The target is a DUF1579 domain-containing protein from Sphingomonas, and the binder is a nanobody.

Target sequence: MIRPTLRLALLPAALALAAAAHPPEIEQQLAFLAGDWTMAGKESQYRDNCTWFDDRSFIVCDTTDGRPGGHHSVAVLGWSKADGHFTYQQYDNSGRSRTERCYPNDRKGITCLGSLKTDEGFVETRSHIWPTPTGLGISQDRATNGGAFKEVGRVDYIRRR

Starting nanobody, numbered sequentially along the chain shown rather than by an antibody scheme: EVQLVESGGGLVQAGGSLRLSCAASGFTFRYYAMTWYRQAPGKEREWVAAISFSGSTYYADSVKGRFTISRDNSKNTVYLQMNSLKPEDTAVYYCNVNLDEGYGVSLDYWGQGTQVTVSS

Predicted complex (target, then binder):
């Protein structure tokens, strides 16, 4: 079982230093997410409207696949003082909720780590989000039952007009 | 590996009925909406019907009242009962699932399709 490469996310986050205070410049680390997003070729269907919560502590995204019965979710992303890291929390119209641990990535964006239990074991997920000249890049990798991560998809967001 | 396998297509006279099935594997079926599409020769693929994880159903106007989508979570199978068939229902019918749960990453999976031909 278990993630490949010794579960890199656990080692740095599990140290006693995880009790560190609010990281500097949280607004600047998250500002690239704020916007009213869509995908090229799906402008009439898909929307991800990401806005600041109140005092700019969190980004709140309302995601809609505009087809009947399509995906609809609300997510909150930001720094969790209680946990000492960035946190992504989502609730969707299939009755699912999830919480993911997130950290800055090497593309000036954020990567979120999660897991799903399945009938055949578990799936580990990495969701990468980063700024691009025209919007956002988003990709997801998955590993099944401790196997290797494989990219399962990639999209580019553009701003809605 | 995600797999969707459609069956139940065939040749039928106008006014007749067919029941399509789509057997799913490789994901936790009960968590996801399932969708039927169709594609007639020379046309773009068209959305037909959807069923949510909780059983709520949705239909294109062109099939409403004639088609019924249903699911059986114990068999990992979605069905499309097609009644009062018309020649314009002639198409390859595709089963679809989208495993994307909020990040916008396109995780659409499709079956191979099953041909439905409605003769006048």
């Amino acid at each position: 079982m278990i993630r490949p490469t010794l579960r890199l996310a656990l080692l740095p986050a599990a140290l006693a230093l995880a009790a560190a205070a609010h990281p500097p410049e949280i607004e600047q680390q998250l500002a690239f997410l704020a916007g009213d997003w869509t995908m090229a070729g799906k402008e009439s269907q898909y929307r991800d409207n990401c806005t600041w919560f109140d005092d700019r502590s969190f980004i709140v995204c309302d995601t809609t696949d505009g087809r009947p019965g399509g995906h609809h979710s609300v997510a909150v992303l930001g720094w969790s003082k209680a946990d000492g890291h960035f946190t992504y929390q989502q609730y969707d119209n299939s009755g699912r909720s999830r919480t993911e641990r997130c950290y800055p990535n090497d593309r000036k964006g954020i990567t979120c780590l999660g897991s799903l239990k399945t009938d055949e074991g578990f799936v580990e997920t990495r969701s990468h989000i980063w700024p691009t000249p025209t919007g956002l890049g988003i990709s997801q990798d998955r590993a099944t039952n401790g196997g290797a991560f494989k990219e399962v998809g990639r999209v580019d967001y553009i701003r809605r007009r | 590996e995600v797999q969707l396998v459609e069956s139940g297509g065939g040749l039928v006279q106008a006014g007749g009925s067919l029941r399509l099935s789509c057997a799913a594997s490789g994901f936790t079926f009960r968590y996801y909406a399932m969708t039927w599409y169709r594609q007639a020769p020379g046309k773009e693929r068209e959305w037909v019907a959807a069923i949510s994880f909780s059983g709520s159903t949705y239909y294109a106007d062109s099939v409403k009242g004639r088609f019924t989508i249903s699911r059986d979570n114990s068999k990992n199978t979605v069905y499309l009962q097609m009644n009062s068939l018309k020649p314009e229902d002639t198409a390859v019918y595709y089963c679809n699932v989208n495993l994307d749960e909020g990040y916008g990453v396109s995780l659409d999976y499709w079956g191979q399709g099953t041909q439905v031909t409605v003769s006048s």

Both the structures and the outcomes described here were computed; nobody measured binding, so "stronger" and "weaker" always refer to a prediction.

The first variant, Y103->E + S106->I, changed two CDR3 residues of the starting design, which was the first incumbent. The modelled interaction got weaker, and the incumbent stayed. In the incumbent, the binder's Y103 packed against the target's Y88, E100, S127 and I129 and hydrogen-bonded to E100, while S106 only grazed K42 and V155. Neither new side chain could be placed reliably. Glutamate would bring a negative charge towards the target's E100, which may have hurt, but the two substitutions were made together and their effects cannot be separated.

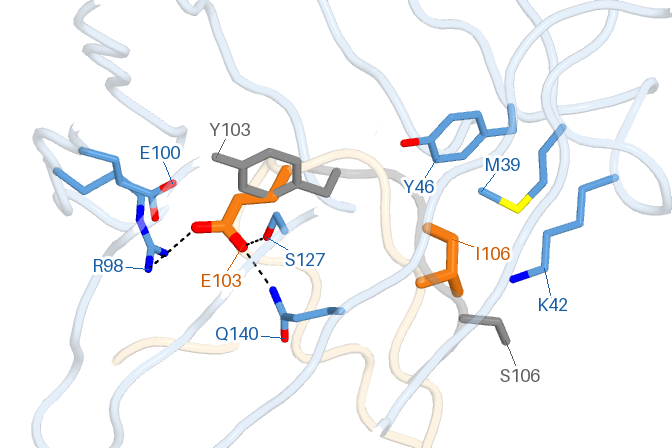
Close-up of Y103->E + S106->I, with the old side chains gray, the new ones orange and the target's residues blue, including E100, S127 and K42. These views use one predicted model apiece and draw its polar contacts as dashes; the text follows the consensus of the predictions, so the two can differ.

The next variant, Y31->H, altered a CDR1 residue of the same starting design. The modelled interaction was essentially unchanged, so the incumbent was kept. Y31 had packed against the target's R96, and H31 did the same. Both side chains are aromatic, which probably explains why one could stand in for the other here.

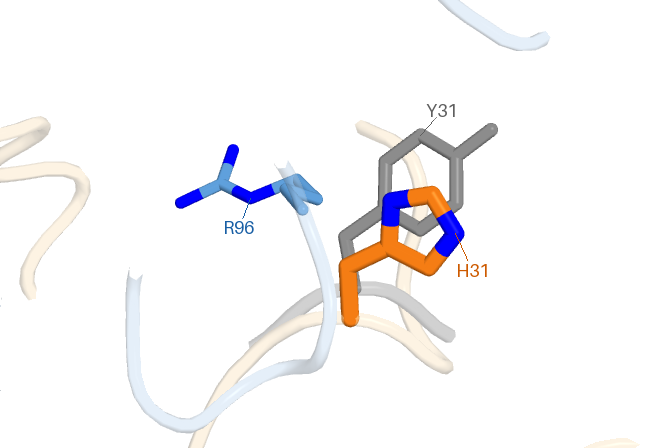
Close-up of Y31->H beside the target's R96.

L107->W enlarged a hydrophobic CDR3 residue. The modelled interaction got weaker, and the starting design remained the incumbent. L107 had rested against the target's V152, whereas the position of W107 was too uncertain to assign it any contact. Tryptophan is much bulkier than leucine, and the likeliest reading is that this spot had no easy room for it.

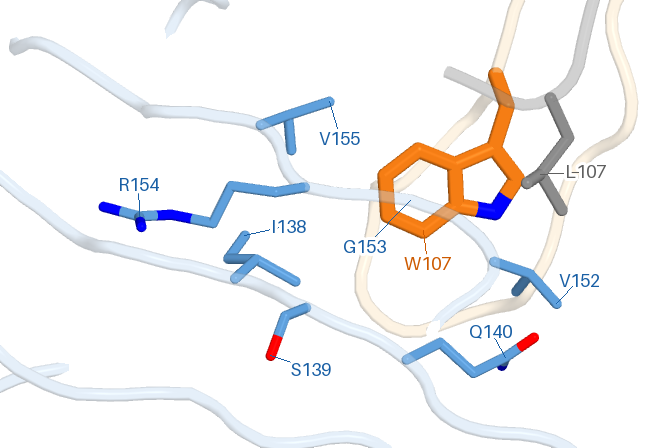
Close-up of L107->W, with the target's V152, G153 and neighbouring residues drawn.

V105->G removed a side chain from the middle of CDR3. The modelled interaction got weaker, and the variant was not carried forward. V105 had packed against I138, S139, Q140 and G153 of the target; no dependable placement was found for G105. Glycine has no side chain with which to replace valine's nonpolar contact, and that loss is a reasonable explanation.

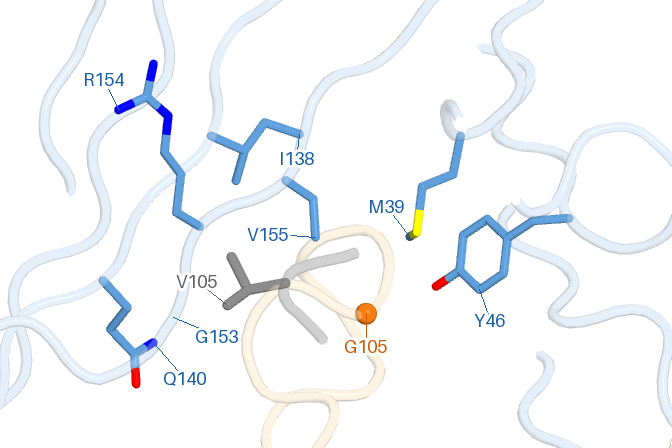
Close-up of V105->G, with the target's I138, Q140 and G153 among the residues drawn.

Y103->T returned to the tyrosine in CDR3, this time as a single substitution. The modelled interaction got weaker, leaving the starting design in place. The incumbent's Y103 lay against Y88, E100, S127 and I129 and hydrogen-bonded to E100, but the modelled position of T103 could not be trusted. Threonine is far smaller than tyrosine and probably could not cover the same surface.

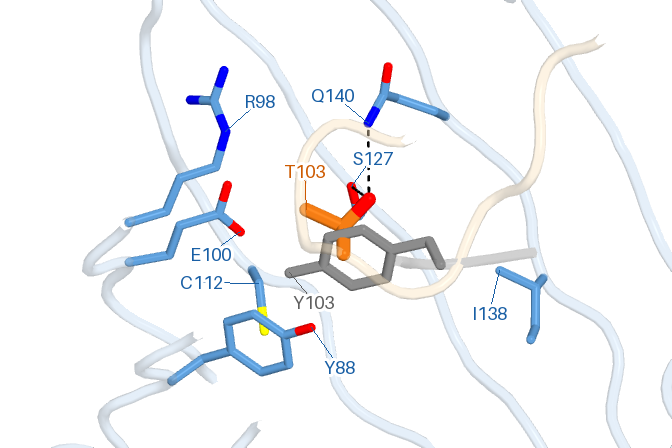
Close-up of Y103->T, with the target's Y88, E100 and S127 among the residues drawn.

Y103->N tested another substitution at that position, again in the starting design. The modelled interaction got weaker, and the incumbent stayed. The contacts at stake were the same: packing against Y88, E100, S127 and I129, plus the hydrogen bond to E100. N103 had no reliable placement. Asparagine is both smaller and more polar than tyrosine, so it was probably a poor match for the nonpolar part of this surface.

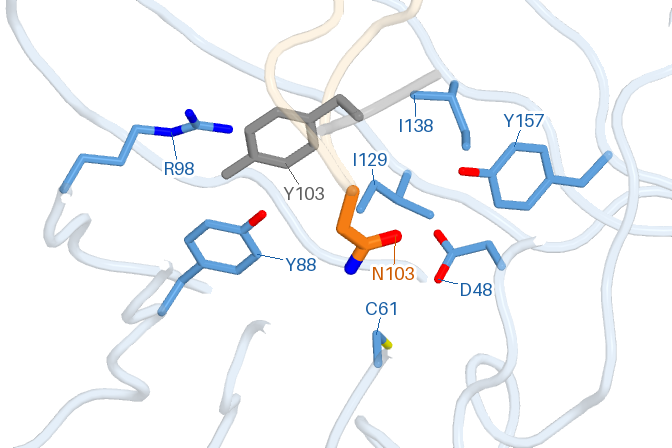
Close-up of Y103->N, with the target's Y88 and I129 among the residues drawn.

T35->H changed a residue at the end of CDR1. The modelled interaction got much stronger, and this variant became the incumbent. T35 had made no steady contact with the target, while H35 packed against the target's R67. Changes also appeared in CDR3: S106 now packed against M39 and hydrogen-bonded to K42, and D108 formed a salt bridge with K42, although Y103 no longer touched S127. Histidine's larger side chain plausibly let a previously idle position take part. Whether it also caused the CDR3 changes cannot be told from the contacts.

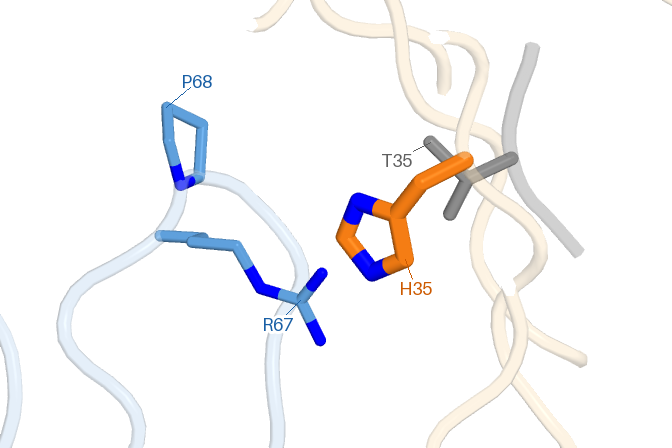
Close-up of T35->H, with the target's R67 and P68 drawn.

D108->I, made in the T35->H design, replaced an acidic CDR3 residue with a nonpolar one. The modelled interaction got much weaker, and the incumbent was retained. D108 had formed a salt bridge with the target's K42. I108 could not be placed with confidence, and isoleucine has no charge with which to make such a bridge. Losing the negative charge is the simplest explanation for the large drop.

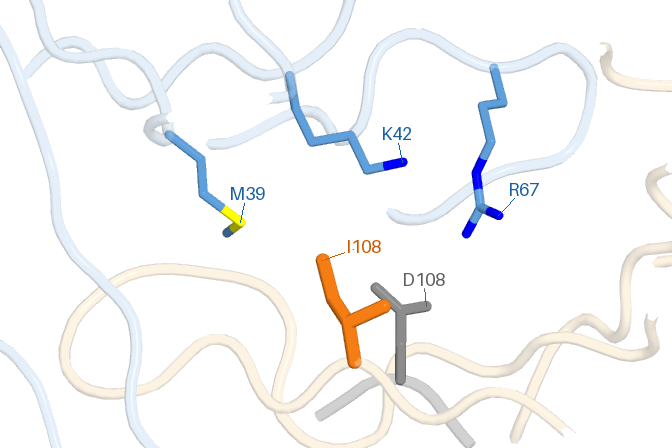
Close-up of D108->I, with the target's M39, K42 and R67 drawn.

Y32->W exchanged one CDR1 aromatic residue for another. The modelled interaction got weaker, and the incumbent did not change. Y32 had both packed against the target's R96 and hydrogen-bonded to it; W32 kept the packing but not the hydrogen bond. Elsewhere, the binder's E101 lost its salt bridge with R96, while Y103 regained contact with S127. The weakened polar and charged contacts around R96 probably outweighed that gain.

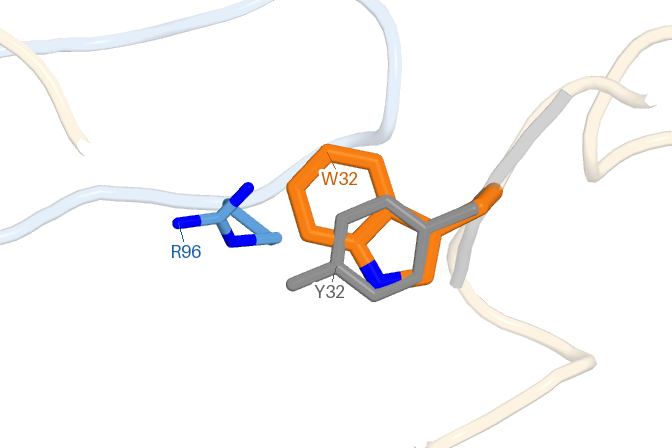
Close-up of Y32->W beside the target's R96.

L107->T + Y109->P changed two residues near the end of CDR3. The modelled interaction got weaker, and the pair was set aside. In the incumbent, L107 packed against V152 and G153, and Y109 only brushed V152. After the change, T107 had no more than a light touch on V152, and P109 had no steady contact. S106 also lost its packing against M39 and its hydrogen bond to K42, though Y103 again reached S127. Threonine's smaller, more polar side chain may have cost nonpolar packing, but the pair does not show how much each substitution contributed.

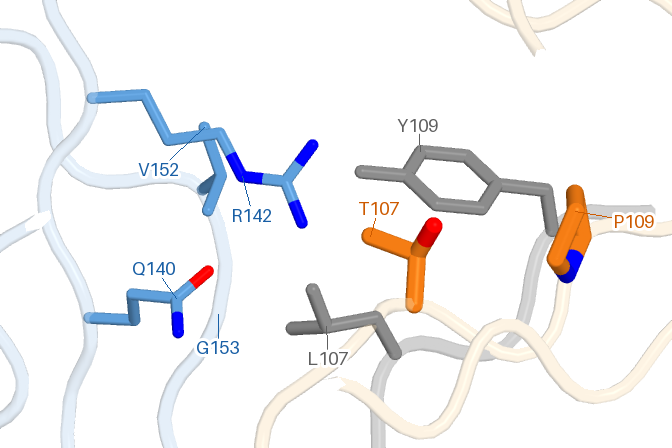
Close-up of L107->T + Y109->P, with the target's Q140, R142, V152 and G153 drawn.

D100->Q replaced an acidic CDR3 residue with a longer, uncharged one. The modelled interaction got stronger, and this variant became the incumbent, carrying T35->H with it. D100 had made only slight contact with the target's Y46, whereas Q100 packed against H71. In CDR1, the backbone of G26 now hydrogen-bonded to D119, the T28 side chain hydrogen-bonded to the backbone of K117, and Y31 packed against S94. In exchange, V105 lost I138, and S106 lost its hydrogen bond to K42. Glutamine's extra length probably helped it make a fuller contact than aspartate had.

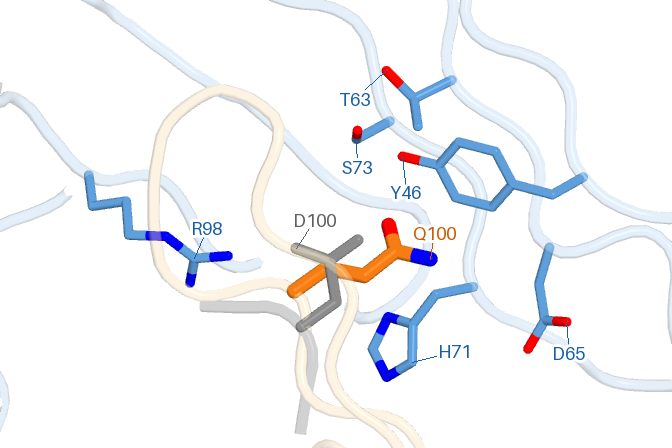
Close-up of D100->Q, with the target's Y46, H71 and nearby residues drawn.

S106->L put a larger, nonpolar side chain into CDR3. The modelled interaction was essentially unchanged, so the incumbent stayed. S106 had packed against the target's Y46; L106 covered M39, Y46 and T63. The binder's N98 also gained packing and a hydrogen bond to Y46, and V105 recovered I138, while Y103 lost contact with I110. These contacts do not explain why the broader coverage brought no predicted benefit.

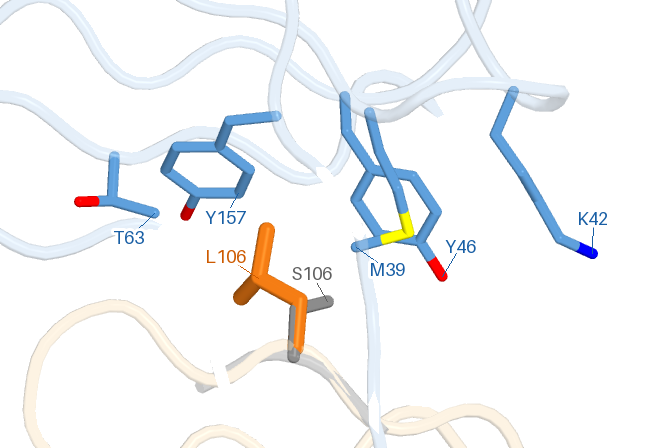
Close-up of S106->L, with the target's M39, K42, Y46, T63 and Y157 drawn.

G104->D + Y109->R introduced an acidic and a basic residue into CDR3. The modelled interaction got weaker, and neither substitution was carried forward. G104 had only skimmed Y46, I138, V155 and Y157, and Y109 had lightly met V152. D104 packed against M39 and Y46, but R109 made no steady contact. V105 gained I138, S139 and G153, yet the CDR1 hydrogen bonds from G26 and T28 disappeared, as did the one from the backbone of E1 to E120. One possible reason is that a side chain at position 104 crowded a place where glycine had added no bulk, although the paired change leaves this unproven.

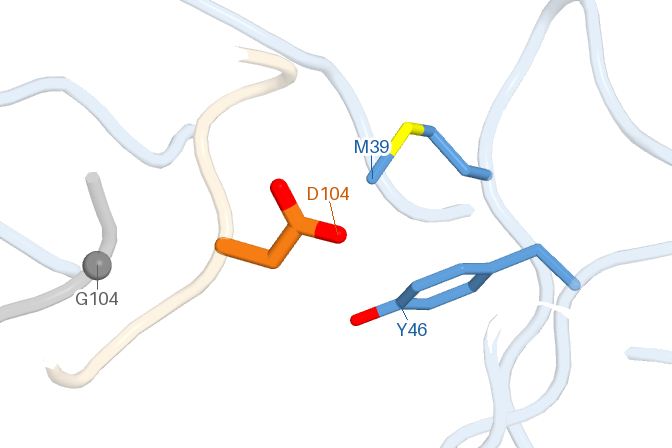
Close-up of G104->D, with the old binder laid onto the new pose and the target's M39 and Y46 drawn.

Y31->H + S106->P combined a CDR1 substitution with one in CDR3. The modelled interaction got stronger, and the pair was carried forward together with T35->H and D100->Q. Y31 had packed against S94 and R96; H31 kept only R96. S106 had packed against Y46, while P106 met both Y46 and V155. The T28 side chain moved its hydrogen bond from the backbone of K117 to that of D119, also packing against D119, and R30 formed a salt bridge with D119. The backbone hydrogen bonds from E1 and G26 were lost. Proline's nonpolar surface may have suited Y46 and V155, but S106->P was not tested alone. Y31->H had been neutral in the starting design, which does not settle its contribution in this later one.

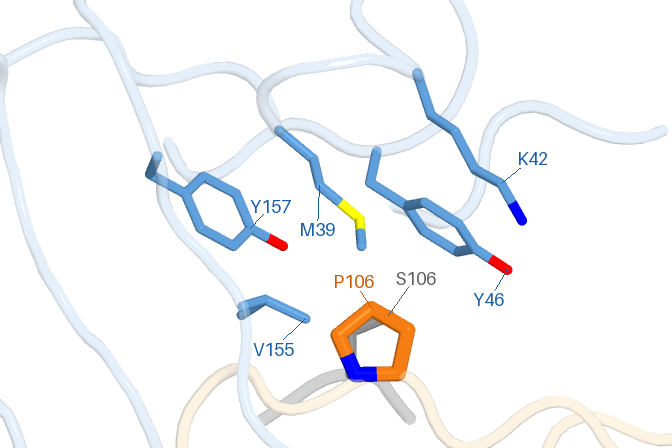
Close-up of S106->P, with the target's M39, K42, Y46, V155 and Y157 drawn.

Y32->H revisited the CDR1 tyrosine in the new incumbent. The modelled interaction got weaker, and the substitution was dropped. By this stage Y32 made only light contact with R96 and L116, and H32 kept just the touch on R96. T28 swapped its contacts with D119 for a hydrogen bond to the backbone of K117, and the backbone hydrogen bond from L99 to R142 was lost. The backbone of E1 regained E120, and P106 gained M39. Histidine's smaller size may explain the lost contact with L116, but the local change looks too modest to account for the whole result.

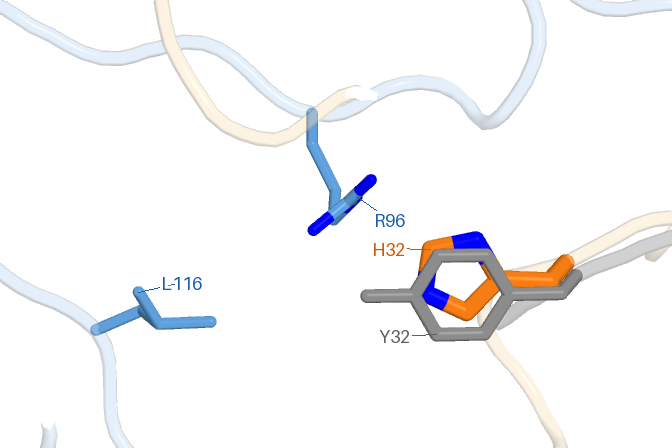
Close-up of Y32->H, with the target's R96 and L116 drawn.

Y103->I placed a branched, nonpolar residue at the CDR3 tyrosine position. The modelled interaction was essentially unchanged, and the incumbent was kept. Y103 now packed against the target's L33, Y88 and I129. I103 lost L33 but kept Y88 and I129 and added S127, while the backbone of G104 gained a hydrogen bond to Y157. Isoleucine is nonpolar and fairly bulky, which probably let it preserve much of the packing without an aromatic ring.

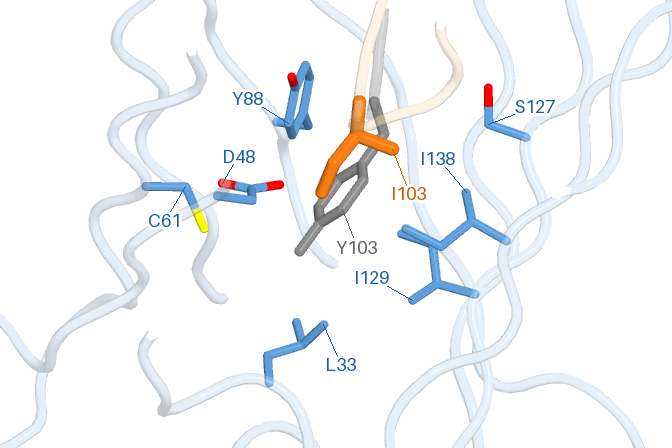
Close-up of Y103->I, with the target's L33, Y88, S127 and I129 among the residues drawn.

Y103->I + G104->L kept that isoleucine and added a leucine beside it. The modelled interaction got weaker, and the incumbent stayed. I103 packed against Y88, C112 and I129. L104 replaced glycine's faint contact with I138 by packing against D48, C50, C61, I129 and Y157. Meanwhile, T28 and R30 lost their contacts with D119, despite new hydrogen bonds from the backbones of E1 and G26 to E120 and D119, and from H31 to S94. Since Y103->I alone had been neutral in this same incumbent, the added leucine is the likelier source of the loss; its bulk may have disturbed the fit.

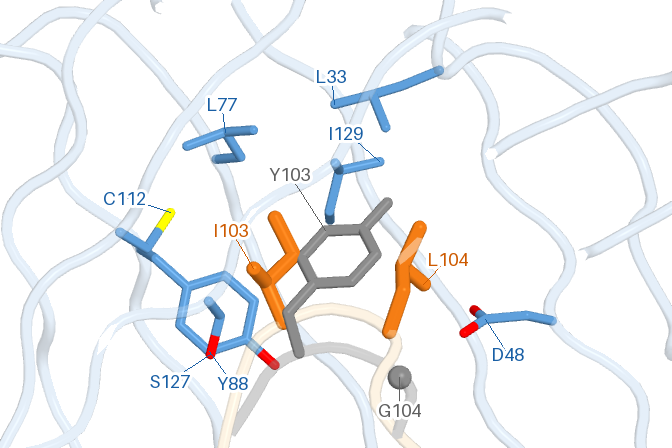
Close-up of Y103->I + G104->L, with the target's L33, Y88, C112, S127 and I129 among the residues drawn.

The best design overall was therefore the one carrying Y31->H, T35->H, D100->Q and S106->P. Its modelled interaction was much stronger than that of the starting nanobody.

Final nanobody: EVQLVESGGGLVQAGGSLRLSCAASGFTFRHYAMHWYRQAPGKEREWVAAISFSGSTYYADSVKGRFTISRDNSKNTVYLQMNSLKPEDTAVYYCNVNLQEGYGVPLDYWGQGTQVTVSS

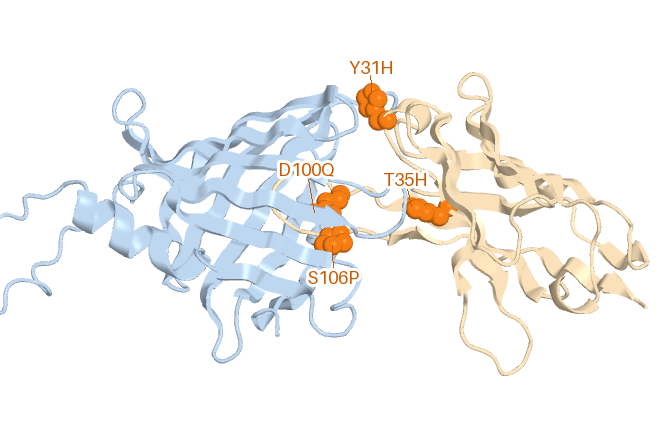
The whole final complex, with the target pale blue, the binder pale orange and the side chains that differ from the start shown as orange spheres.

For this target, the predictions favor a binder that joins nonpolar CDR3 packing to well-placed charges. Position 103 needs a sizeable side chain able to lie against Y88 and I129: tyrosine served, and isoleucine matched it in the later design, while threonine and asparagine were weaker in the starting one. Glutamate also looked unfavorable, though it was tested only alongside S106->I. Valine at 105 and leucine at 107 are worth keeping. Glycine at 105 and tryptophan at 107 were predicted to weaken binding, and threonine at 107 did so only as part of a pair.

The target's basic residues favor acids opposite them. D108 should stay acidic: it faced K42 when it was tested, and it bridged to R67 in the final model. E101 formed salt bridges with R96 and R98, so it is a sensible residue to preserve, although it was never substituted and also sits near the target's acidic D92. An acid is not useful everywhere, however, since glutamine at 100 was predicted to do better than aspartate.

In CDR1, histidine at 35 brought the clearest predicted gain, through contact with R67. Tyrosine at 32 was preferred over both tryptophan and histidine, while position 31 accepted tyrosine or histidine in the starting design. R30 can pair with the acidic D119, but that contact was never tested directly.

Glycine is the safest choice at 104: leucine probably hurt, and aspartate was part of a weaker pair. At 106, proline belonged to a successful pair and leucine was neutral, so a nonpolar residue seems acceptable there, but proline's own contribution remains open. Above all, extra contact is not a reliable goal in itself, because bulk added at 104 touched more of the target and still came with a weaker prediction.